Student: What surface does the binder cover on this target, a DUF386 family protein from Eubacteriales?

The target sequence, possibly a single domain, is: MIYSKMKYIETYRGIHPNLDKAIDFLLETDLKTLSLGRNEVDGDKVFINRFNYQTIPIEEGAFEAHEKYLDIHLLISGKERIAISDMSCMTIKSKDTIKDGIDCEGPIDQLIFMEPGDVLIAFPHDAHMVKLESSGICEVEKVVVKVLWK

The starting design, a 93-residue minibinder, is: GKKIKEIIAEQRHDGPIIVTVIDSDGEEHAGNLYTSETIEELKKAIKELAKNNDSKEVTVTFKSPVYKYAVEIVEDFLKELGLTMTVKGKVLN

Here is the predicted structure of the unmutated complex.
Amino acid sequence: MIYSKMKYIETYRGIHPNLDKAIDFLLETDLKTLSLGRNEVDGDKVFINRFNYQTIPIEEGAFEAHEKYLDIHLLISGKERIAISDMSCMTIKSKDTIKDGIDCEGPIDQLIFMEPGDVLIAFPHDAHMVKLESSGICEVEKVVVKVLWK
Amino acid sequence: GKKIKEIIAEQRHDGPIIVTVIDSDGEEHAGNLYTSETIEELKKAIKELAKNNDSKEVTVTFKSPVYKYAVEIVEDFLKELGLTMTVKGKVLN
């Protein structure tokens, strides 16, 4: 996984062509101009989901991972924590190709505080547990950039 | 013939909306509304199953709280297929 700031996101060009497209789009776009729902950047190769949720207690969180896509997590408003663990430490509970989703359970290795300006990139080997409250239940509005990795 | 028994919608943690139709034999037909590869198979399944339903009205259960725009995405999808949606579940403003 990569934790950084939006102002440094250009540093991570050169890893994958679809990630470069995502980074270039983010550098040129105010996230608040995106529609709620799906926003296309390059067909199914790169798209952005703008959505919102309320945070949950850490004991209610659930780990997931994706096989085809990496995620770029960026908050528009609010704050949350995101747990990260390596998939090799996880017990797989189910896989669903429709969701591009693996549901899994395991220990928390890292707990990353997220607010507007922070960037988290989760690769297929990164199990992640999102929506975790930081200092009580909070409304989060965010984008997740889906980048076709495999 | 087989008909629509249940429709479940879920917004995933990474934002996409998954629609699952359970038919009268208990078989599942699912699609991701944000990607093209599964939408057409789901549309085809819904069109075939709906022929045997008595009403154009269907109930959609949302598995967890969702915001109104997510309900509207599902509603628009079903409306394109000639169906009217009734919502079950918690809807947030």

Tutor: It covers several strands and their neighboring loops. The target offers charged side chains such as Glu64, Lys99, Asp103 and Lys146, alongside nonpolar ones such as Leu36, Phe47, Phe51 and Ile98. All structures and binding outcomes here are computed, and none is measured.

Student: Is the binder predicted to be stronger or weaker with Tyr69 to Asn?

Tutor: Neither, about on par with the start, which remains the best design so far. In the binder's second helix, Tyr69 rests against target Leu36 and Phe51. Asn keeps Leu36 and trades Phe51 for a hydrogen bond to target Asn52, perhaps an even exchange.

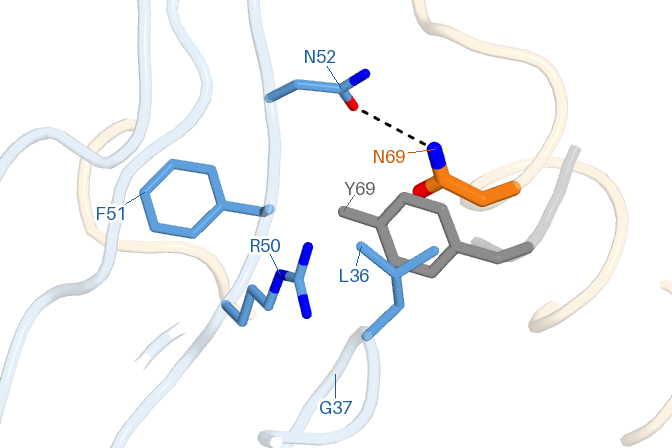
Tyr69 to Asn near target Leu36, Phe51 and Asn52, with the old side chain gray, the new one orange and target residues blue. Each close-up shows one of several predicted models, with close polar atoms joined by dashes; a bond that most other predictions lack is treated as absent in the text.

Student: With Asn32 to Glu, does the binder become less sticky?

Tutor: Yes, it is predicted to be much less sticky. Asn32, in the binder's third strand, hydrogen bonds to the backbone of target Ile98, whereas Glu only grazes that residue. A longer, charged side chain that cannot donate a hydrogen bond may fit poorly here.

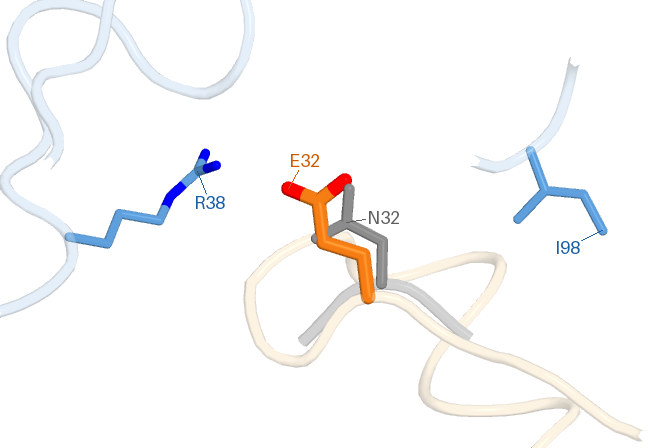
Asn32 to Glu, with target Arg38 and Ile98.

Student: What does Gly31 to Leu do to the interaction?

Tutor: It loosens the predicted interaction. At this neighboring position in the same strand, both Gly and Leu merely brush target Ile98, so the contacts don't explain the loss.

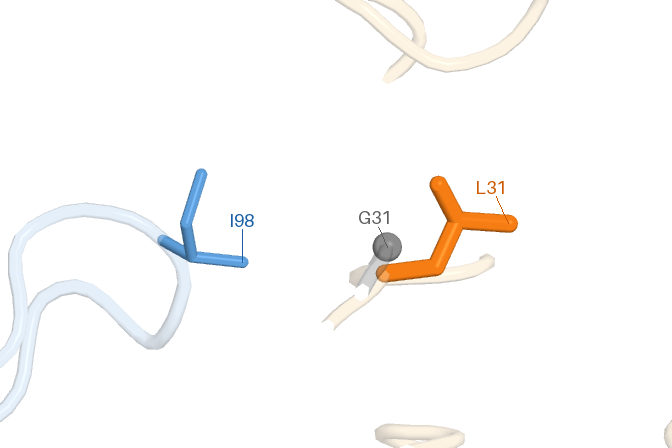
Gly31 to Leu, with target Ile98.

Student: How would you rate Glu10 to Lys?

Tutor: Very harmful, by the prediction. Glu10, in the binder's first strand, forms a salt bridge with target Lys99, while Lys finds no lasting partner. Binder Arg12 also loses its salt bridges to target Glu64 and Asp103, so reversing one charge seems to unsettle the surrounding network.

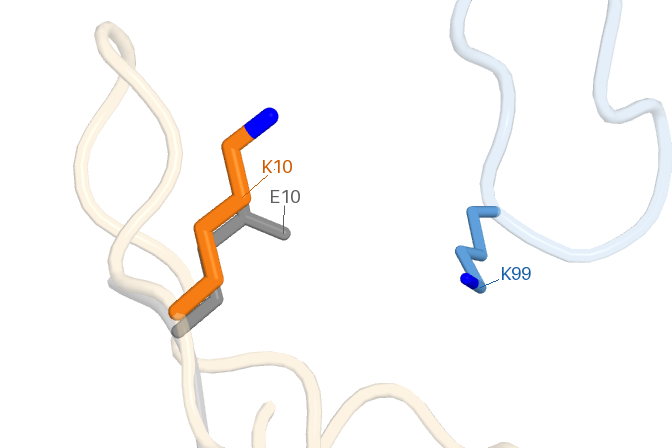
Glu10 to Lys, with target Lys99.

Student: Does Asp14 to Gln damage the interface?

Tutor: Yes, predicted binding suffers badly. Asp14 sits in a binder loop and pairs with target Lys146, despite the acidic Glu64 and Asp71 nearby. Gln keeps the backbone hydrogen bond to target Asn49 and adds hydrogen bonds to Glu64, His66, Asp71, His128 and Lys146. These apparently cannot replace the salt bridge.

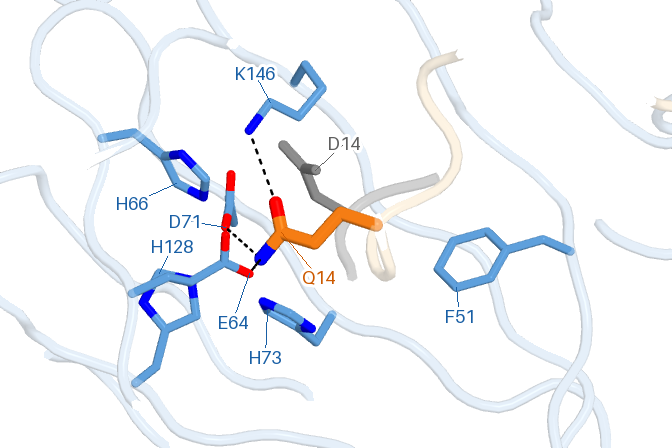
Asp14 to Gln, with target Glu64, His66, Asp71, His128 and Lys146.

Student: Does Ile39 to Lys make a stronger or weaker binder?

Tutor: Stronger, as modelled, and this variant becomes the best design so far. Neither side chain at this position in the binder's first helix has a steady contact with the target. Binder Tyr34 gains packing against target Phe47, so the benefit may be indirect, but its cause is unclear.

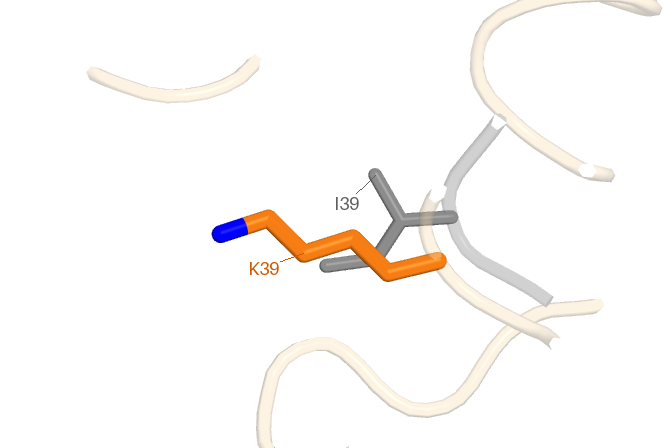
Ile39 to Lys, with no target residue close enough to draw.

Student: Is that design less sticky with Tyr34 to Leu and Tyr67 to Phe together?

Tutor: Yes, far less in the prediction, with no reliable bound arrangement. Both are binder loop residues. Tyr34 lies against target Gly37, Arg38, Phe47 and Asn49, while Tyr67 touches Asn52 and hydrogen bonds to Glu139. Leu removes a ring and Phe a hydroxyl, but this variant cannot separate their effects.

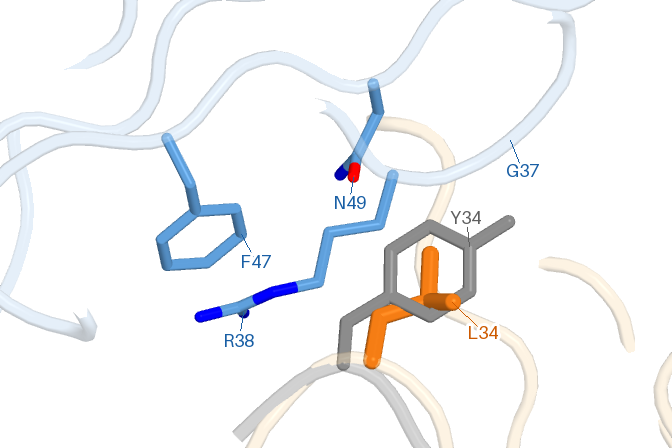
Tyr34 to Leu, with target Gly37, Arg38, Phe47 and Asn49.

Student: What does Tyr34 to Gln alone do to the interaction?

Tutor: It loosens it greatly, according to the prediction. Gln keeps the backbone hydrogen bond to target Arg38 and still touches Phe47 and Asn49, but no longer packs against Gly37 or Arg38. A broad aromatic face probably suits this patch, which would fit the Leu variant too.

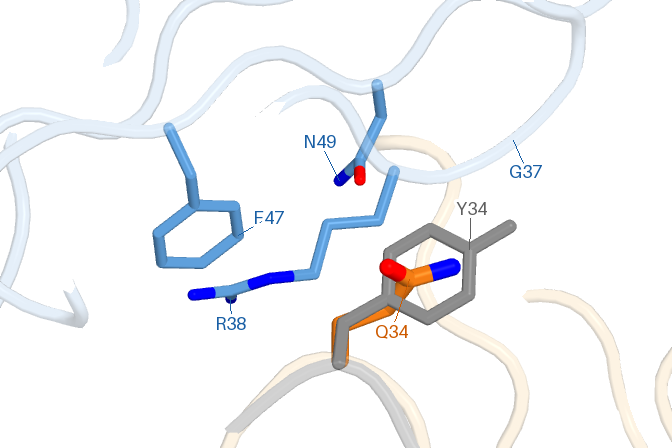
Tyr34 to Gln, with target Gly37, Arg38, Phe47 and Asn49.

Student: How does Ile73 to Arg rate?

Tutor: Harmful to predicted binding. Ile73, in the binder's second helix, hardly reaches target Gly37, while Arg hydrogen bonds to the backbone of target Leu36. However, binder Tyr34 and Thr35 lose their packing against target Phe47, which may outweigh the new bond.

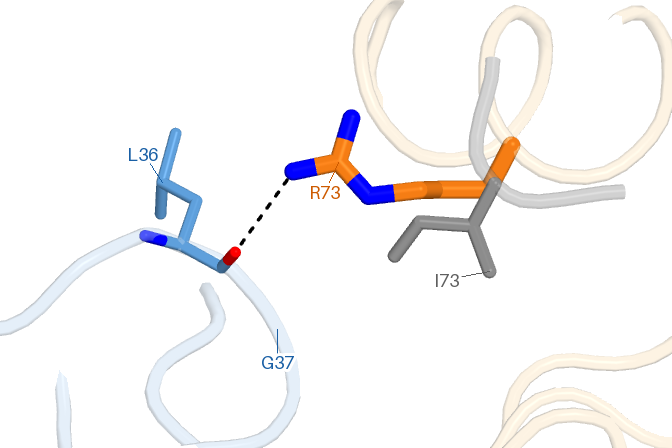
Ile73 to Arg, with target Leu36 and Gly37.

Student: Do His13 to Arg and Asp14 to Val together damage the interface?

Tutor: Yes, predicted binding suffers severely, and the binder has no dependable placement. Its loop residue His13 had touched target Glu64, Val130 and Lys131, with a hydrogen bond to the last. Val cannot make Asp14's salt bridge to target Lys146, a plausible cause, though Arg may contribute.

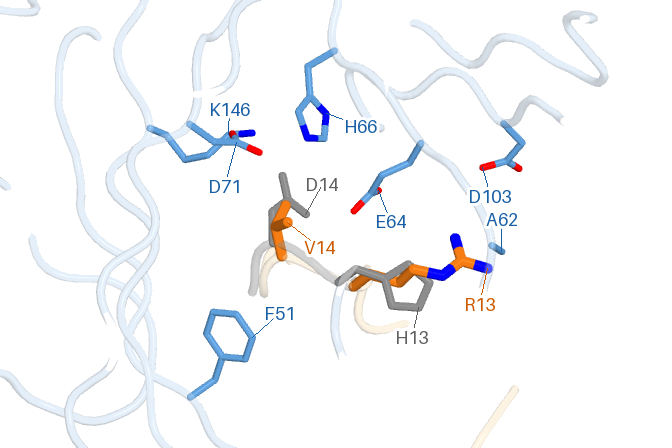
His13 to Arg and Asp14 to Val, with target Glu64, His66, Asp71, Asp103 and Lys146.

Student: Is the variant with His13 to Ser and Thr35 to Leu stronger or weaker?

Tutor: It is predicted to be stronger and becomes the best design so far, keeping Lys39. Ser gives up the contacts with target Val130 and Lys131 but hydrogen bonds to Glu64. In another binder loop, Thr35 touched target Phe47, and the larger, nonpolar Leu packs against both Phe47 and Asp44. Either edit, or both, could supply the gain.

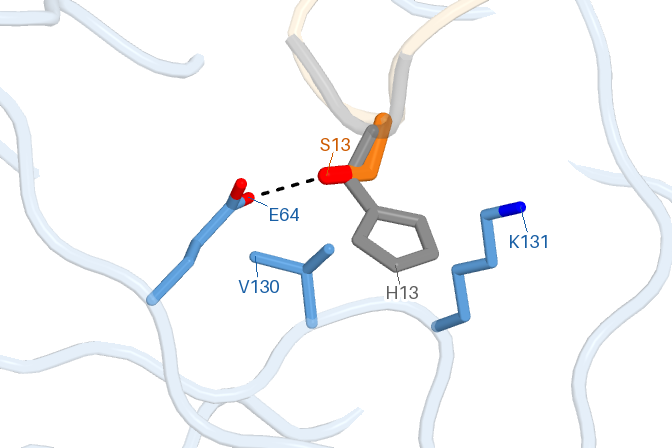
His13 to Ser, with target Glu64, Val130 and Lys131.

Student: Does Glu72 to Lys make that design less sticky?

Tutor: No, it is computed to be about equally sticky, so the edit is not kept. Neither side chain at this spot in the binder's second helix engages the target steadily, which probably explains why the charge can flip.

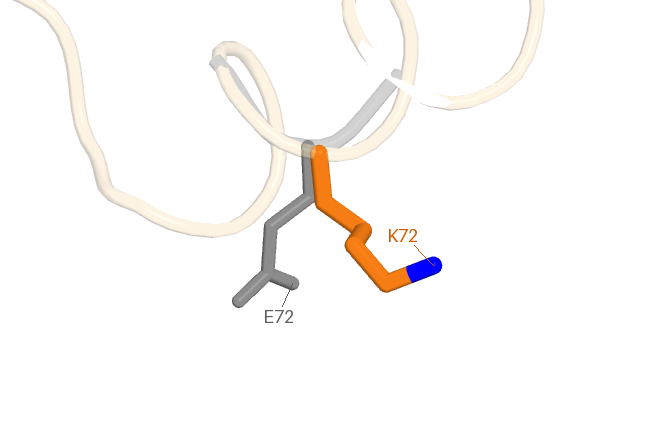
Glu72 to Lys, with no target residue close enough to draw.

Student: What does Tyr69 to Asn do in the best design so far?

Tutor: Nothing notable; the predicted interaction holds, and Tyr stays. Asn again keeps target Leu36 and loses Phe51, this time without bonding to Asn52. Binder Gln11 picks up a contact with Phe51. Across both variants, the ring appears dispensable.

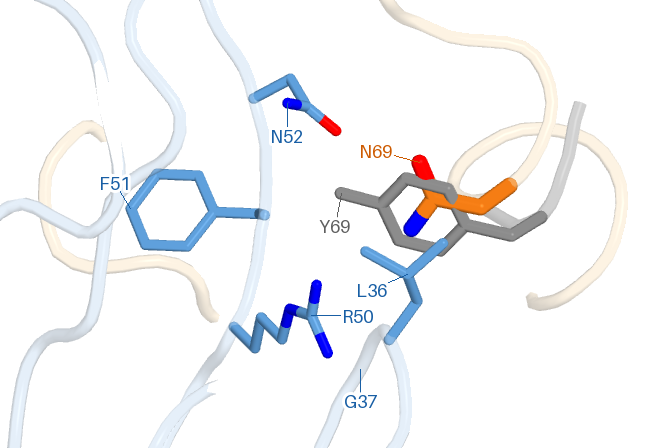
Tyr69 to Asn, with target Leu36, Phe51 and Asn52.

Student: How would you rate Asp14 to Ala?

Tutor: Very harmful, the prediction says. Ala retains the backbone hydrogen bond to target Asn49 but loses the packing against His66 and Lys146, along with the salt bridge. Gln, Val and Ala all lack the negative charge, suggesting that the pairing with target Lys146 is what matters.

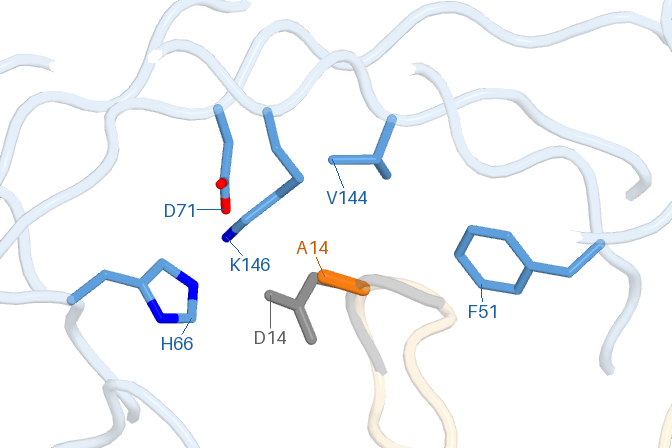
Asp14 to Ala, with target His66, Asp71 and Lys146.

Student: Does Asn53 to Ser damage the interface?

Tutor: No, binding is expected to hold, and the best design so far is unchanged. This swaps small polar residues in a binder loop, and neither has a lasting contact with the target.

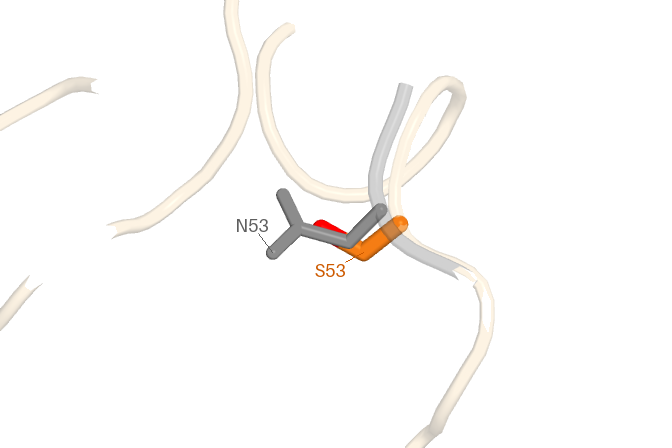
Asn53 to Ser, with no target residue close enough to draw.

Student: Is the binder stronger or weaker with Asn32 to Trp?

Tutor: Much weaker, as modelled. In this design Asn32 only skims target Ile98. Trp reaches target Phe47, Lys99, Asp100 and Lys146, and hydrogen bonds to the Lys99 backbone. Yet binder Arg12 loses its packing against Lys99, and binder Ala30 against Ile98. Both Glu and Trp are larger than Asn, so room may be limited.

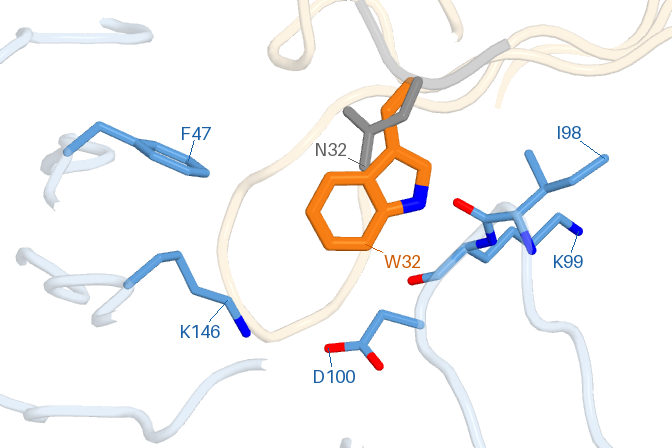
Asn32 to Trp, with target Phe47, Ile98, Lys99, Asp100 and Lys146.

Student: With Pro16 to Asn, does the binder become less sticky?

Tutor: No, it is predicted to become stickier, and the edit is kept. Pro16, in the binder's second strand, makes only glancing contact with target Asn49, whereas Asn hydrogen bonds to it. That polar match plausibly helps, even though binder Asp14 stops packing against target His66.

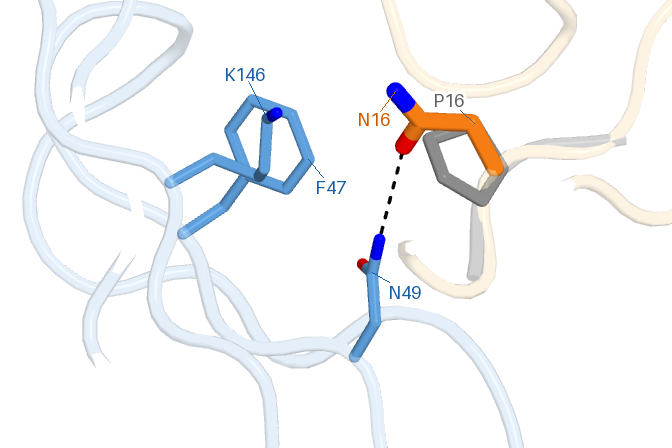
Pro16 to Asn, with target Phe47, Asn49 and Lys146.

Student: Which design is best overall?

Tutor: That last variant, which combines His13 to Ser, Pro16 to Asn, Thr35 to Leu and Ile39 to Lys. It is predicted to bind far better than the start, with a confidently modelled interface.

Its sequence is: GKKIKEIIAEQRSDGNIIVTVIDSDGEEHAGNLYLSETKEELKKAIKELAKNNDSKEVTVTFKSPVYKYAVEIVEDFLKELGLTMTVKGKVLN

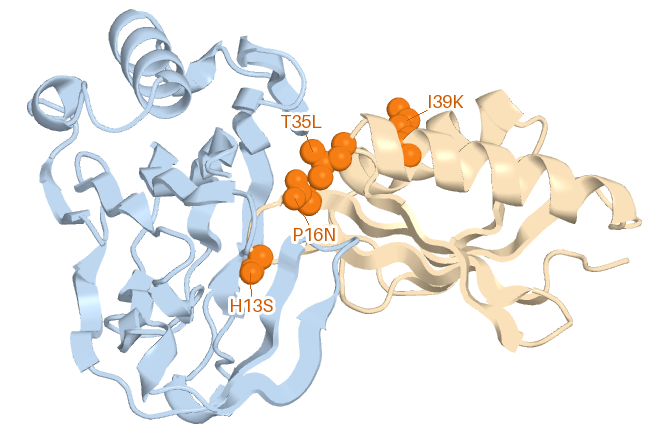
The final complex, with the target pale blue, the binder pale orange and side chains that differ from the start as orange spheres.

Student: What does this target want from a binder?

Tutor: The predictions favor acidic side chains at binder positions 10 and 14, facing target Lys99 and Lys146, with binder Arg12 bridging to target Glu64 and Asp103. They favor an aromatic Tyr34 over target Gly37, Arg38, Phe47 and Asn49, and a hydrogen-bonding Asn16 beside that same Asn49. Binder Ser13 and Leu35 are favored as a pair, reaching target Glu64 and Phe47 respectively, and Lys39 helps for unclear reasons. Binder positions 53, 69 and 72 tolerate the edits tried.

The predictions argue against removing either acid or the Tyr34 ring, enlarging binder Gly31 or Asn32 beside target Ile98, and placing Arg at binder position 73. Extra contacts are no guarantee of better predicted binding when they come at the cost of existing salt bridges or packing.